User: The target is a PadR family transcriptional regulator from Erysipelotrichales, possibly just one domain: MIVNDRFFKFEMLILAILSQHDASSEELLASLQSQNILNIKEGQLLTSLYFFLESHLISKYDMYDDIYYHIEKSGLVRLDTLKRQYQQTTEAIEVILNHEK

The starting design is a 92-residue minibinder: MEYYEELSDEEIDEIARELLAKFRKIIRKNPGLSPEEILEIFFDTMGDKADKIWDAYDEEVGDDEEFEEQVLKNLQRIHRLFKELVEKLLSQ

This is the structural model for those sequences.
């Protein structure tokens, strides 16, 4: 299987946050931007959320006059796959980087 | 093509069919894929295009809420048609 080396940019991180607690798009955006190394824009976040909704990886509900997102079982399976791919990639990079001269 | 402007139905169709061609090529090279693996290929194919469209927007416009909303609408239209075409392909 071909792994996209961009990791659908922020897919893993969005699903990871939702695996810990439900969140609104504003809460997700704030969490991602607080990392300082991520330059995610609201449109990119909303695109990912829309794709996740359409594939049933997450669901949404209204609360406190806002829309909140909840990760479903299929989303947890996808998150696990992304974590494994990320781990494999970083391990390969570390082998290369730690090989002197 | 200006992704921050409303795309015509013809432009949406062209993009969605380009994505379908890429998807079909990968599926044909990898027989025996599970439904989960097929979904991963669908996500990767659509996601790569979405990332490129957002990168192009960032280079041309930067940061404008109204234009971002239009890019999202265009991506939703592309995604709906691409998904429909994939479902038809897999049902054959």

How does it sit?

Model: All structures and binding outcomes here are computed, not measured. The binder uses its second and third helices. On helix 2, F43, M46 and A50 surround target F51, while W54 lies against target G43 and Q44 and hydrogen-bonds to T47. On helix 3, L72 covers target L46 and T47, and Q76, H79 and R80 meet target Y50. Binder D44, D55 and K83 form salt bridges with target R78, R6 and E54, respectively.

User: Each step alters the incumbent, the best binder so far. Do D51G, V71G and H79Y disrupt association?

Model: Yes, predicted association weakens, so the start stays. On helix 3, Y79 keeps histidine's packing and adds a hydrogen bond to target S55, but binder E68 loses its bond to the target G43 backbone. Positions 51 and 71 contribute little contact, though glycines there may loosen their helices.

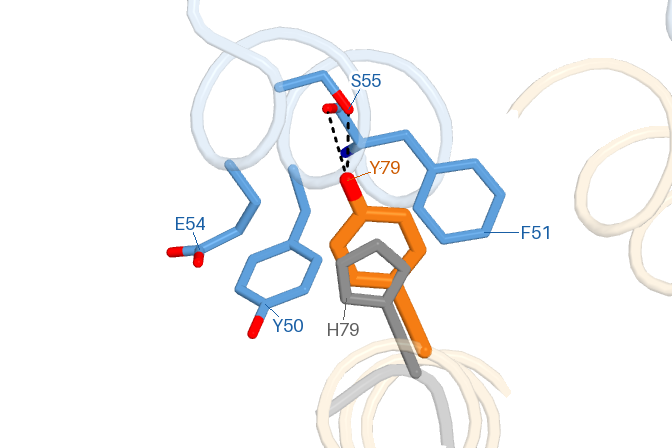
H79Y beside target Y50, F51, E54 and S55, with the old side chain gray, the new orange and the target blue. Only one of the repeated predictions is pictured each time, with dashes for its possible hydrogen bonds; the text goes by what most predictions agree on, which may be fewer bonds.

User: How do E40S and W54S compare with the incumbent?

Model: They probably underperform it badly, yielding no reliable pose. Binder E40 only grazes the target, so losing W54's broad ring and its bond to target T47 is the likelier cause.

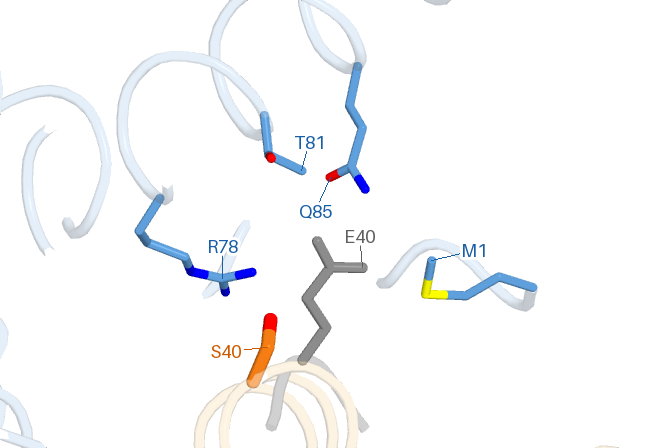
E40S overlaid on the earlier pose, near target R78, T81 and Q85.

User: Could E36F, K52Y and H79F boost binding?

Model: No, predicted binding falls sharply, with no dependable placement. Binder E36 and K52 are peripheral, whereas H79 sits against target Y50, F51 and E54. Phenylalanine there cannot hydrogen-bond, but its effect is inseparable from the others.

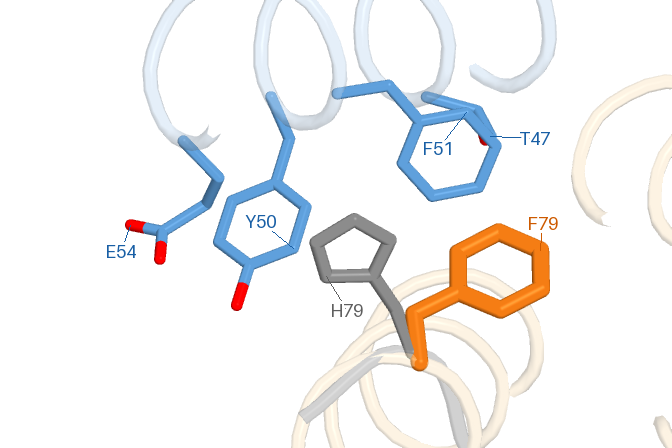
H79F overlaid on the earlier pose, near target Y50, F51 and E54.

User: Would you keep or drop E37F, G47L and D51E?

Model: Drop them; predicted binding suffers greatly and no convincing complex forms. These helix 2 positions start with little or no target contact, so the contacts leave this unexplained.

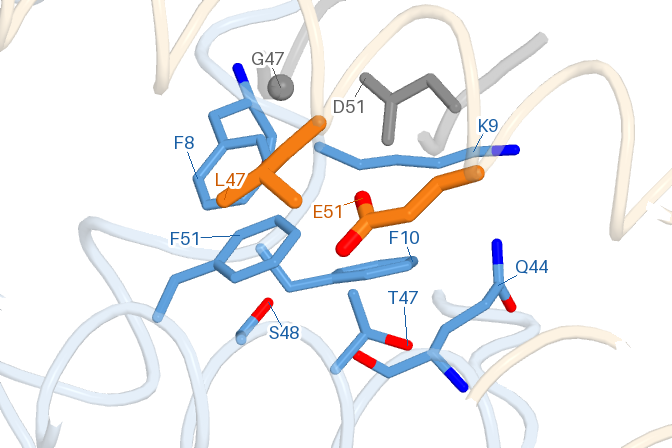
D51E and G47L overlaid on the earlier pose, near target F8, K9 and F51.

User: Do D44S, M46I and R80L disrupt association?

Model: Yes, severely in the prediction, leaving no credible pose. Serine cannot replace D44's salt bridge to target R78, leucine cannot supply R80's hydrogen bond to target Y50, and branched isoleucine may fit target F51 less well than methionine.

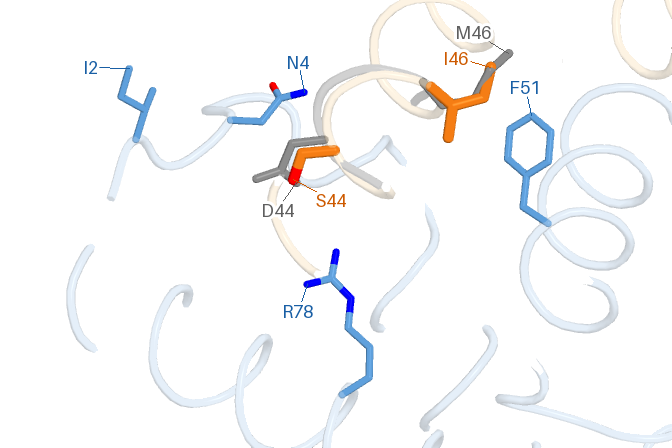
D44S and M46I overlaid on the earlier pose, near target F51 and R78.

User: How do E40R, D51L and R80L measure up?

Model: They probably fall far short, again without a trustworthy pose. Binder R80's bond goes, and the other replacements remove negative charge near target R78, R6 and K9, perhaps spoiling the electrostatic match.

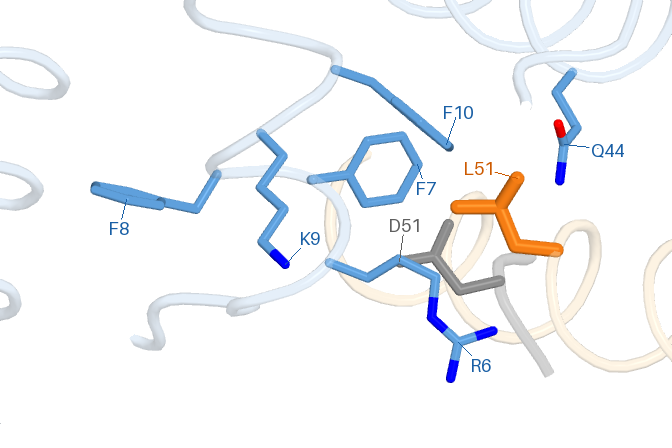
D51L near target R6, F8 and K9.

User: Could G47F and Q76K boost binding?

Model: Yes, they likely do, and this becomes the incumbent. Binder G47 merely brushes target F8, whereas F47 packs against target E11, S48, F51 and F52, apparently filling vacant space. K76 lies on target Y50 as glutamine does, and binder D44 gains a salt bridge to target K9. The ring is the plausible driver, though it is not tested alone.

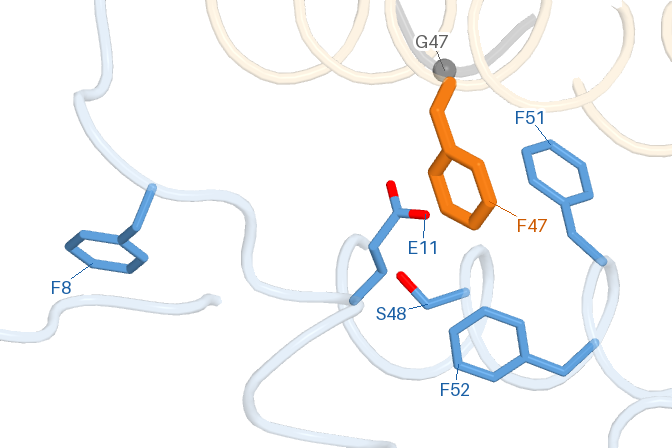
G47F among target E11, S48, F51 and F52.

User: Keep or drop D44E and W54K?

Model: Drop them; modelled binding is far poorer and the pose differs. Binder E44 retains its charge but loses the bridges to target K9 and R78. K54 makes no lasting contact where tryptophan covers target G43 and Q44.

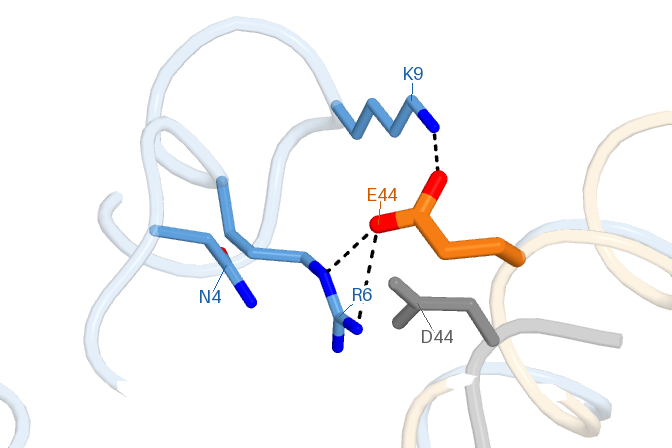
D44E near target N4, R6 and K9, with the old binder overlaid on the new pose.

User: Do D51G, L72Y and H79Y disrupt association?

Model: Yes, predicted association drops steeply. Binder G51 makes no steady contact, Y72 keeps leucine's partners, and Y79 adds hydrogen bonds to target S55 and the F51 backbone. However, the pose shifts, and binder D58 and K83 lose their bridge to target K41 and bond to the target E54 backbone. Local gains may cost fit elsewhere.

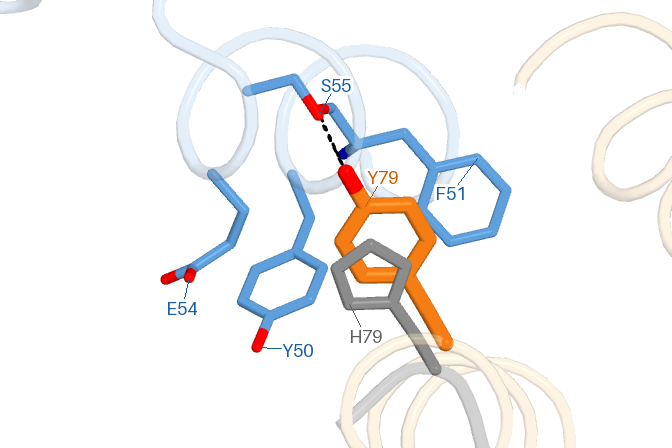
H79Y near target Y50, F51, E54 and S55.

User: How do D55A, E68R and R80A compare?

Model: They probably match the incumbent, which stays. Binder R68 gains a salt bridge with target E42, A55 gives up only glancing contacts, and A80 loses the bond to target Y50. Either these interactions matter little or they cancel.

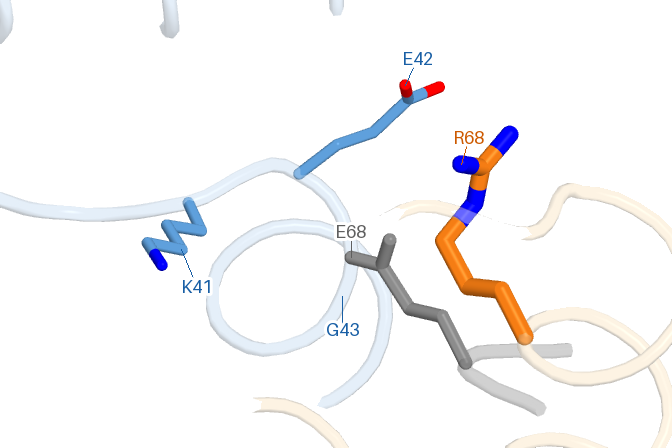
E68R near target K41, E42 and G43.

User: Could F43L, D51G and L72Y boost binding?

Model: Yes, binding likely rises, making a new incumbent. The smaller L43 leaves target F51, keeps S55 and L57, and reaches R78 as the pose shifts. Binder Y72 still covers target L46 and T47, and G51 skims target R6. The same two replacements fare badly alongside H79Y, so context matters; leucine may give neighboring F47 room.

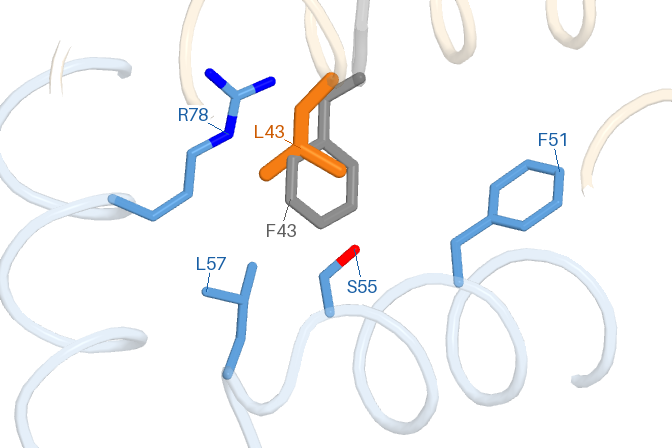
F43L near target F51, S55, L57 and R78.

User: Keep or drop F47L and D55E?

Model: Drop them; expected binding suffers heavily. Binder L47 holds target E11 and F51 but loses S48 and F52, suggesting that this site favors a broad ring. The longer E55 also loses aspartate's bridge to target R6, so the blame may be shared.

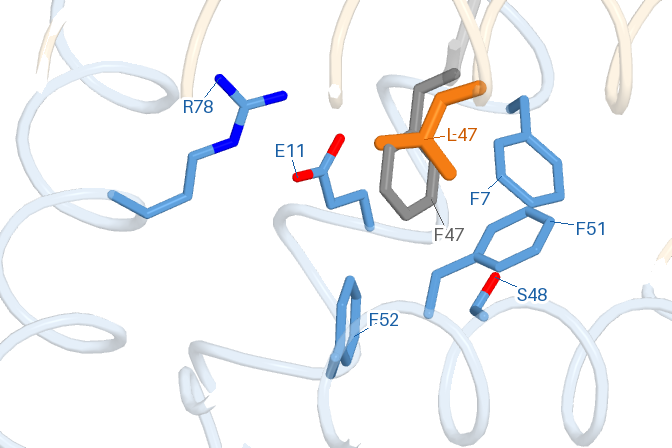
F47L near target E11, S48, F51 and F52.

User: Do D48E, K52E and H79Y disrupt association?

Model: No, predicted association improves, and the incumbent takes all three. Binder E48 reaches target M1, packing against it and bonding to its backbone, while E52, like the lysine, has no steady partner. Y79 keeps histidine's packing and bonds to the side chain and backbone of target S55. Earlier Y79 variants have F43, which also touches target S55, so L43 may accommodate tyrosine better.

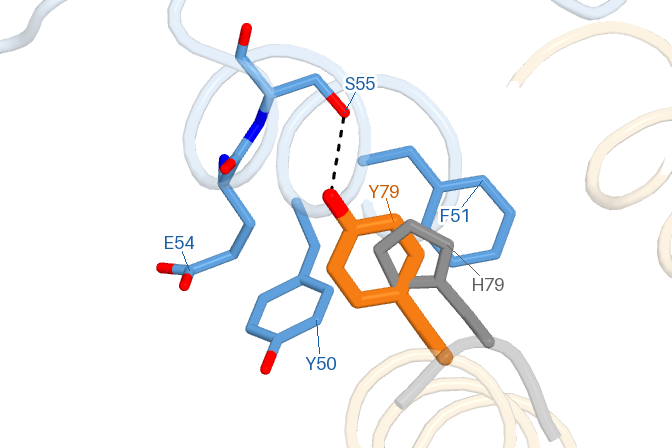
H79Y beside target Y50, F51, E54 and S55.

User: How do L39Y, E48K and L75A compare?

Model: They probably underperform by a wide margin. Binder Y39 gains a bond to the target S55 backbone, but K48 releases target M1 and A75 is too short to pack on target T47. Binder L43 also leaves target L57, and D44 loses its bridge to target R6.

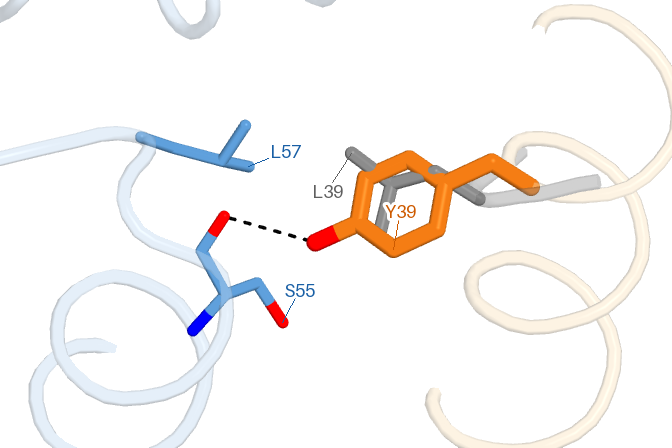
L39Y near target S55 and L57.

User: Could E40T, D44H and D58Q boost binding?

Model: No, they likely reduce it greatly. Each removes an acid that forms a salt bridge: E40 with target R78, D44 with target R6 and R78, and D58 with target K41. Binder D63 picks up target K41, apparently too little compensation.

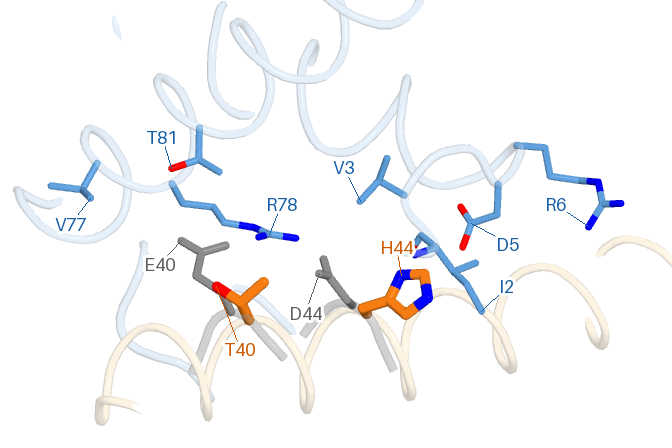
D44H and E40T near target R6, R78 and T81.

User: Keep or drop E52L and W54Q?

Model: Drop them; predicted binding is much worse, with no reliable pose. Binder E52 has no steady contact, but W54 now covers target F10 as well as G43 and Q44. Glutamine can hydrogen-bond yet lacks that surface, the probable shortfall.

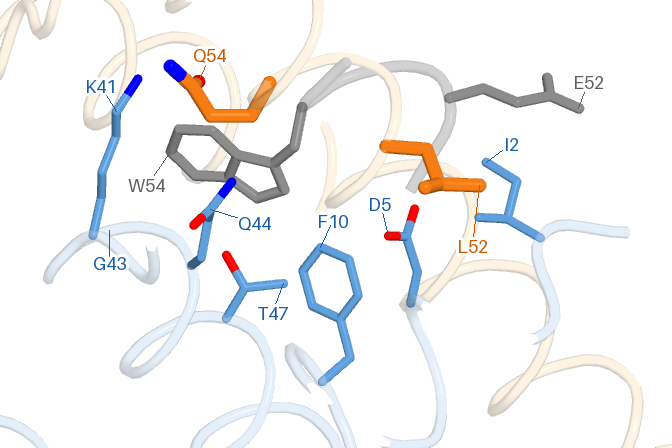
W54Q and E52L overlaid on the earlier pose, near target F10, G43, Q44 and T47.

User: Which design is best overall?

Model: The one carrying F43L, G47F, D48E, D51G, K52E, L72Y, Q76K and H79Y, predicted to bind far better than the start, with a confident interface: MEYYEELSDEEIDEIARELLAKFRKIIRKNPGLSPEEILEIFLDTMFEKAGEIWDAYDEEVGDDEEFEEQVYKNLKRIYRLFKELVEKLLSQ

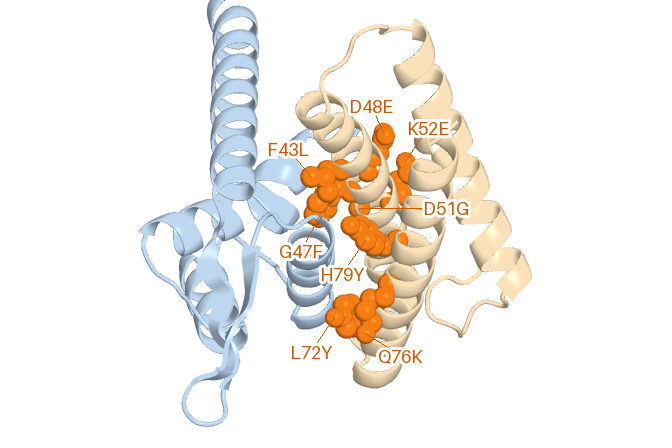
The final complex, with the target pale blue, the binder pale orange and changed side chains as orange spheres.

User: What does this target want from a binder?

Model: The predictions favor an aromatic core: binder F47 against target F10, F51 and F52, and W54 over target G43 and Q44, bonded to T47. Binder L43, M46, Y72 and L75 add packing around it. Y79 bonds to target S55, but is favored only in designs with L43. At the edges, acids at binder 40, 44 and 58 meet target R78, R6 and K41, and E48 reaches target M1.

The predictions argue against replacing those core rings with smaller side chains, stripping the acids, or lengthening D44. Since every replacement comes with others, these preferences are inferences, and an added hydrogen bond can accompany a poorer overall fit.